# Fitting a nanobody to an ABM domain-containing protein

The site on this Actinomycetes ABM domain-containing protein mixes oily side chains with glutamates and exposed backbone. A binder has to cover the nonpolar surface without stranding polar groups that would otherwise bond to water. All structures and outcomes here were computed, and none was measured in a laboratory.

Target: MPYFVEFVHYRTDLPEDRLVALRSAAILAVRDAHPDLLSVPALSRGEDGSWTDVWIYRTQEAAEKANAGAGDIPEFTAFAGALSGVEITAGHMPESAVSPL

Starting nanobody: QVQLQESGGGLVQAGGSLRLSCAAAGRTSSIFLMGWFRQAPGKEREFVGTMLWVYGSAYYADSVKGRFIISRDNAKNTVYLQMNSLKPEDTAVYYCAASEGYDYRSEDDYYWGQGTQVTVSS

Folding the sequences together gives this model.
């Protein structure tokens, strides 16, 4: 089955180091609760100051389960609460498209 | 299969407030968006606002920004619409809507409630 990838676009008033710290704590807590969160390999800042954040799950069903439960994970809600203008695009990644990163 | 049940509609004077509720049941784990549309008599159904469930972010039509507030109760799989500063133009049947898709501006892939009447008298 292909992996499921979410591209999460957002803005924040946080300094970069604070954003990264909150994000790191959220990733660890979400993975602990949802082991099928496989990788969160990239956080990219665009020229307009917005961010693109890449979250990869084993399956779409795994992402749906994690998304439904995210509101009960304090580290995630702390991270999410610092964000504005959140939009998500998503797609399926062929398993053979995996890179060594 | 997601089932949606609205409540809280009624008659209110212009300038007043009303709070709608919508509870989701069934396969709720697949819901990415949950929110509200409305349809006035003789008009097309129009977007009111929605919440991106995982992040708690809400998006609104321009006509209601600043007056309507979407909130949620995760434990009850429930979304609320707080409608303030109501105008006669807000009179419509309000539909709860939930989507498994990511495009909140499209009516494609929405599950719909039965609707609740909101009437704003002058």
């Amino acid at each position: 089955m292909p992996y499921f990838v979410e591209f999460v676009h957002y803005r924040t008033d946080l300094p970069e180091d604070r954003l990264v710290a909150l994000r790191s704590a959220a990733i660890l807590a979400v993975r602990d609760a949802h082991p099928d969160l496989l990788s969160v390999p990239a956080l990219s800042r665009g020229e307009d100051g917005s961010w693109t954040d890449v979250w990869i799950y084993r399956t779409q069903e795994a992402a749906e389960k994690a998304n439904a439960g995210a509101g009960d994970i304090p580290e995630f809600t702390a991270f999410a609460g610092a964000l504005s203008g959140v939009e998500i695009t998503a797609g399926h990644m062929p398993e053979s498209a995996v890179s060594p990163l | 299969q997601v089932q949606l049940q609205e409540s809280g509609g009624g008659l209110v004077q212009a300038g007043g407030s009303l709070r709608l509720s919508c509870a989701a049941a069934g396969r709720t784990s697949s819901i990415f968006l949950m929110g509200w549309f409305r349809q006035a008599p003789g008009k097309e159904r129009e977007f009111v606002g929605t919440m991106l469930w995982v992040y708690g972010s809400a998006y609104y039509a321009d006509s209601v920004k600043g007056r309507f507030i979407i909130s949620r109760d995760n434990a009850k799989n429930t979304v609320y619409l707080q409608m303030n500063s109501l105008k006669p133009e807000d009179t419509a049947v309000y539909y709860c809507a939930a989507s498994e898709g990511y495009d909140y501006r499209s009516e494609d892939d929405y599950y719909w409630g039965q609707g609740t009447q909101v009437t704003v008298s002058s």

Numbering is sequential along each chain, and every swap is in the nanobody. At the start, its CDR2 lay across a hydrophobic patch, with CDR1 and CDR3 touching the surroundings.

## Design 1: F32S and L52E

With F32S and L52E, predicted affinity fell. Binder F32 had rested against target N67, and binder L52 against target V86 and I88. No reliable pose emerged, so new contacts were unknown. A carboxylate facing nonpolar side chains was a plausible liability, but neither swap was tested alone.

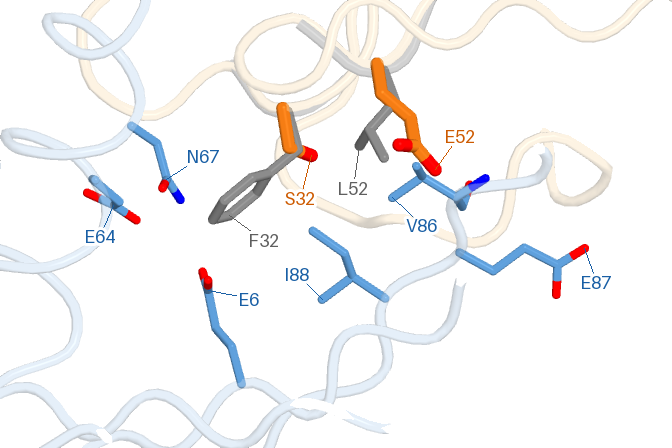
L52E and F32S overlaid on the earlier pose near target N67, V86 and I88, with old side chains gray, new ones orange and target residues blue. Dashes in these pictures mark polar contacts in a single prediction; a bond that most other predictions lack is treated as absent in the text.

## Design 2: Y55F and Y102G

Y55F with Y102G ranked worse and could not be placed with confidence. Binder Y55 had nestled among target V8, F76, A80, L83, V86 and I88. Binder Y102 had touched target F4, I88 and A90 and hydrogen-bonded to E6. Phenylalanine removed only a hydroxyl, whereas glycine removed a whole side chain, perhaps the greater loss.

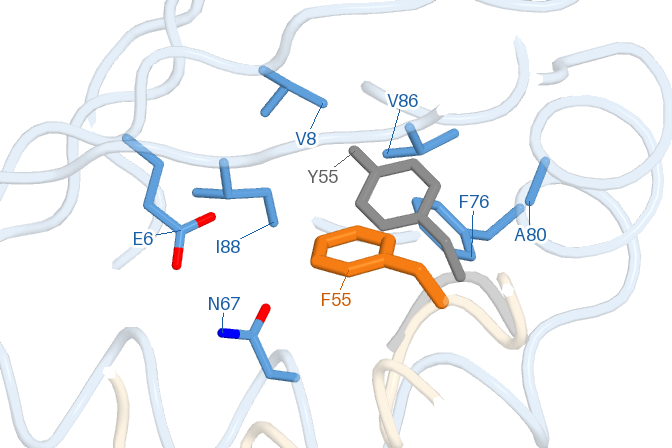
Y55F overlaid on the earlier pose, with target V8, F76, A80, V86 and I88.

## Design 3: L52V, Y55L and Y102T

The combination of L52V, Y55L and Y102T came out behind in the prediction, with an uncertain pose. All three shrank side chains that had touched target I88, and the reduced cover may have loosened the fit.

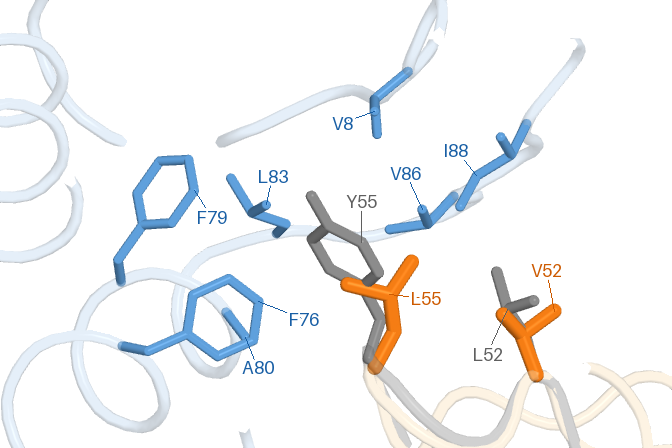
Y55L and L52V overlaid on the earlier pose, with target F76, L83, V86 and I88.

## Design 4: S29G and Y55E

Predicted affinity fell with S29G and Y55E, and no dependable pose was found. Binder S29 had only grazed target E64 and A68. The likelier cause was replacing Y55 with a charge, which is costly to bury in a hydrophobic patch.

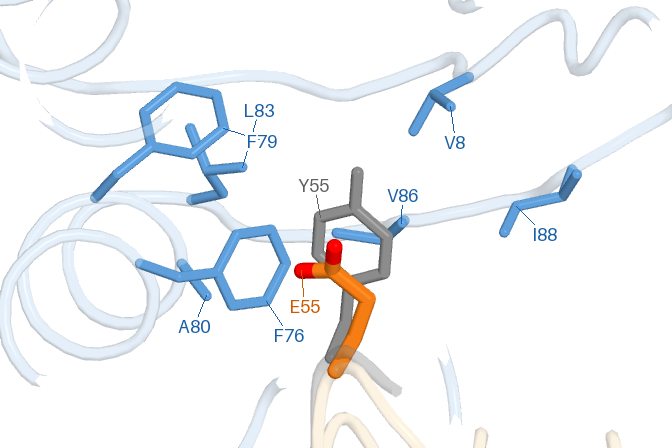
Y55E overlaid on the earlier pose, with target V8, F76, L83 and V86.

## Design 5: S29D and V54I

S29D with V54I ranked worse, leaving the binding geometry unresolved. Binder V54 had fitted against target N67 and F76. Isoleucine may have crowded that spot, or aspartate at 29 may have been repelled by target E64. The starting nanobody remained the running best.

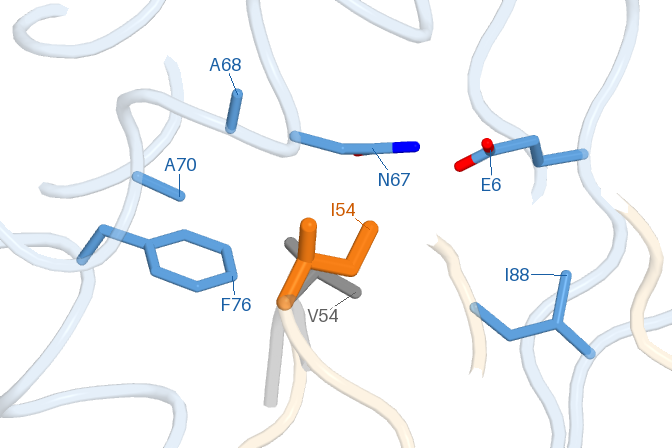
V54I overlaid on the earlier pose, with target N67, A70 and F76.

## Design 6: Y104R

Y104R raised predicted affinity and became the running best. In CDR3, the tyrosine had merely brushed target E87, whereas arginine lay against it and formed a salt bridge. As the only swap, it suggested that this glutamate rewarded a positive partner.

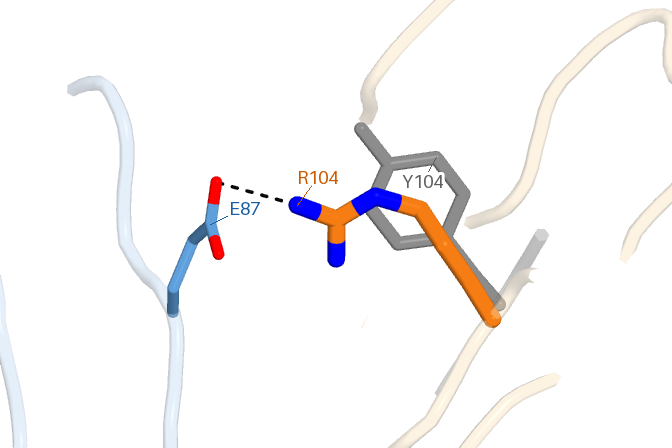
Y104R beside target E87.

## Design 7: S29T and Y59R

Adding S29T and Y59R came out ahead in the prediction, and both were carried forward. Binder T29 settled against target A68, which serine had scarcely reached. Binder Y59 had touched target G85 and E87 and hydrogen-bonded to the G85 backbone. R59 traded the G85 contacts for another salt bridge to E87. Either swap could have contributed.

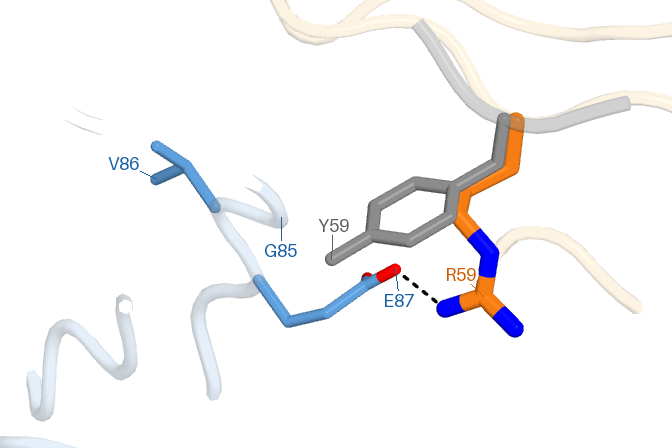
Y59R with target G85, V86 and E87.

## Design 8: T29L, F32L and R104K

Together, T29L, F32L and R104K ranked worse than the running best. Binder L29 kept the contact with target A68, but L32 only skimmed N67, where F32 had touched both E64 and N67. Binder K104 lost arginine's salt bridge to target E87 and its hydrogen bond to the V86 backbone. Charge alone may not have sufficed, since arginine's broad guanidinium group can engage several acceptors at once.

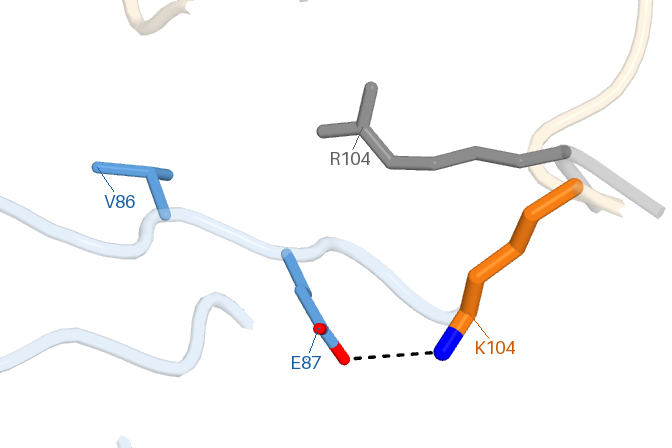
R104K with target V86 and E87.

## Design 9: L52T and Y55F

Predicted affinity fell sharply with L52T and Y55F, and the pose was unreliable. Binder L52 had covered target V86, E87 and I88, a job for which shorter, more polar threonine seemed poorly suited. Y55 lost its hydroxyl at the same time, so the cause remained ambiguous.

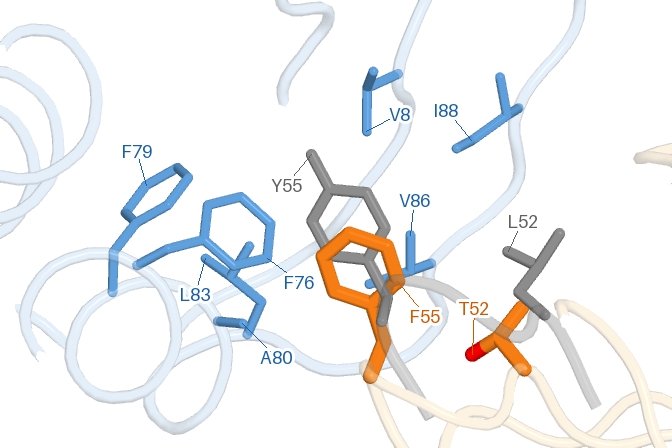
Y55F and L52T with target F76, L83, V86 and I88.

## Design 10: S30G, F32T and R105D

S30G, F32T and R105D ranked far better, giving a new running best. Binder G30 grazed target E64 just as serine had. T32 gave up phenylalanine's contacts with target E64 and N67, and binder position 105 had no lasting contact before or after. Elsewhere, binder T29 shifted from target A68 to E64, and Y102 stopped packing against E6.

These contacts did not explain so large a gain. A change in loop shape was possible, but no single swap could be credited.

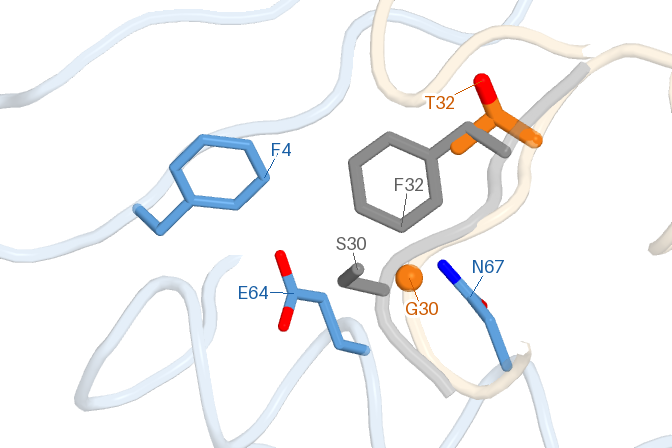
F32T and S30G with target F4, E64 and N67.

## Design 11: G101K and S106N

G101K with S106N left predicted affinity about level, and neither was kept. Neither CDR3 position held a persistent contact with the target, before or after.

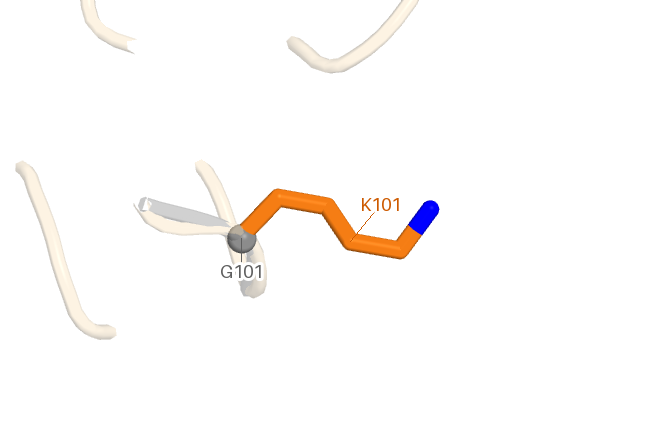
G101K, with no target residue close enough to draw.

## Design 12: S106N

S106N alone ranked about the same and was set aside. Asparagine, like serine, found no steady partner on the target.

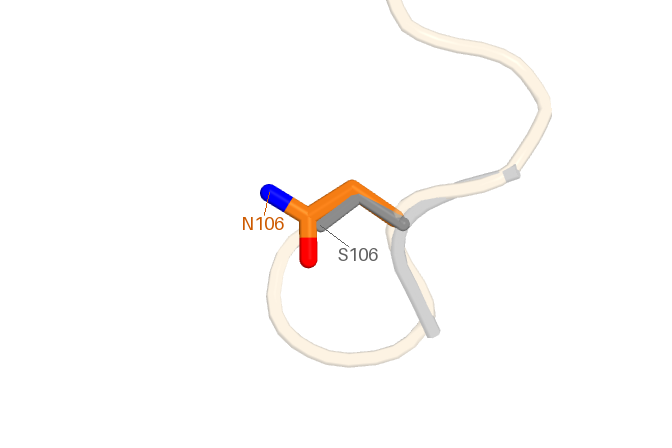
S106N, with no target residue in drawing range.

## Design 13: V54I and R59Y

V54I with R59Y came out far behind in the prediction. Binder I54 retained target N67 and F76 and also reached A70. Binder Y59 touched target G85 and hydrogen-bonded to the V86 backbone, but the salt bridge to E87 was gone. Binder S57 and R104 also lost their hydrogen bonds to that backbone. Disruption of this polar network was a plausible cause, as was crowding at 54.

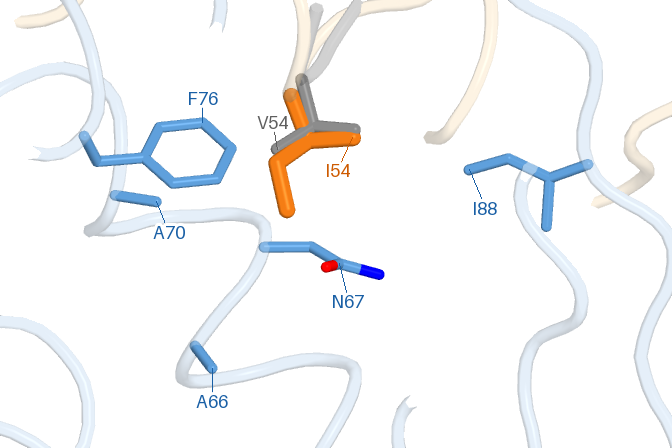
V54I with target A66, N67, A70 and F76.

## Design 14: G101K

On its own, G101K made little difference to the ranking and was not kept. Like glycine, the lysine made no stable target contact, suggesting that added positive charge needed a partner within reach.

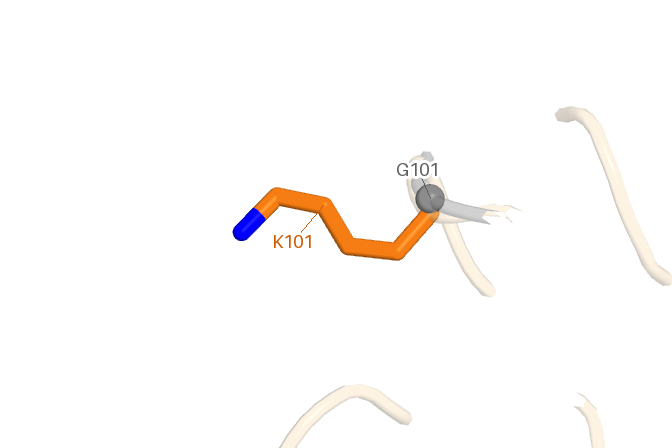
G101K, with no target residue near enough to show.

## Design 15: Y102P

Y102P sent predicted affinity steeply down, with no trustworthy pose. Binder Y102 had hydrogen-bonded to target E6 and N67 while resting on I88 and A90. Proline lacks both the aromatic ring and the hydroxyl, and may also have distorted CDR3. The result agreed with the losses in designs carrying glycine or threonine here.

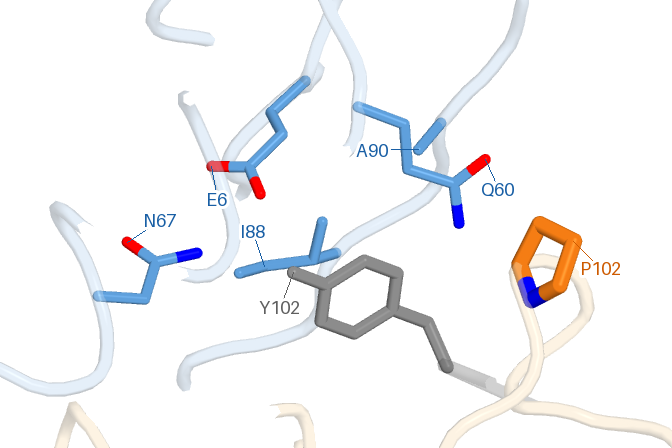
Y102P overlaid on the earlier pose, with target E6, N67, I88 and A90.

## Design 16: V54W

V54W ranked far worse. Tryptophan kept valine's contacts with target N67 and F76 and added A66 and A70. Binder L52 gained contact with target E87, but Y55 lost A80. The bulky ring probably nudged CDR2 out of position, consistent with both isoleucine designs falling behind.

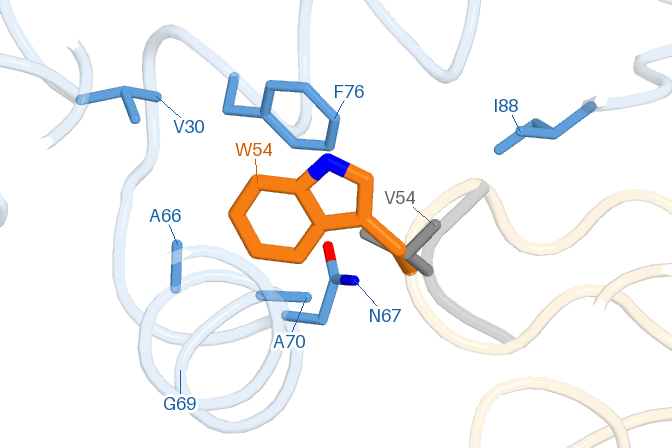
V54W with target A66, N67, A70 and F76.

## The final design

Design 10 was the best overall, carrying S29T, S30G, F32T, Y59R, Y104R and R105D. It ranked far better than the start, with a confidently predicted interface.

Final nanobody: QVQLQESGGGLVQAGGSLRLSCAAAGRTTGITLMGWFRQAPGKEREFVGTMLWVYGSARYADSVKGRFIISRDNAKNTVYLQMNSLKPEDTAVYYCAASEGYDRDSEDDYYWGQGTQVTVSS

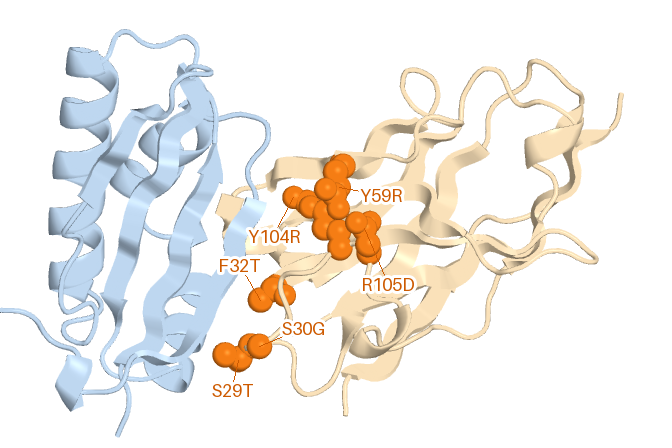
The final complex, with the target pale blue, the binder pale orange and side chains that differ from the start as orange spheres.

## What this target wants

The predictions favored a hydrophobic core with specific polar partners around it. Binder Y55 filled the patch formed by target V8, F76, A80, L83, V86 and I88, supported by L52 and a compact V54. Every design altering 52 or 55 fell behind, although neither was changed alone. Binder Y102 supplied both a ring for target I88 and A90 and hydrogen bonds to E6 and N67.

At the edge, the predictions favored binder arginines at 59 and 104 for target E87, with S57 and R104 bonding to the target V86 backbone. Small residues at binder 29, 30 and 32 and aspartate at 105 accompanied the best result, though their separate roles were unresolved. The swaps at 101 and 106 offered nothing. The predictions argued against charged or smaller side chains at 52 and 55, extra bulk at 54, and giving up Y102 or either arginine.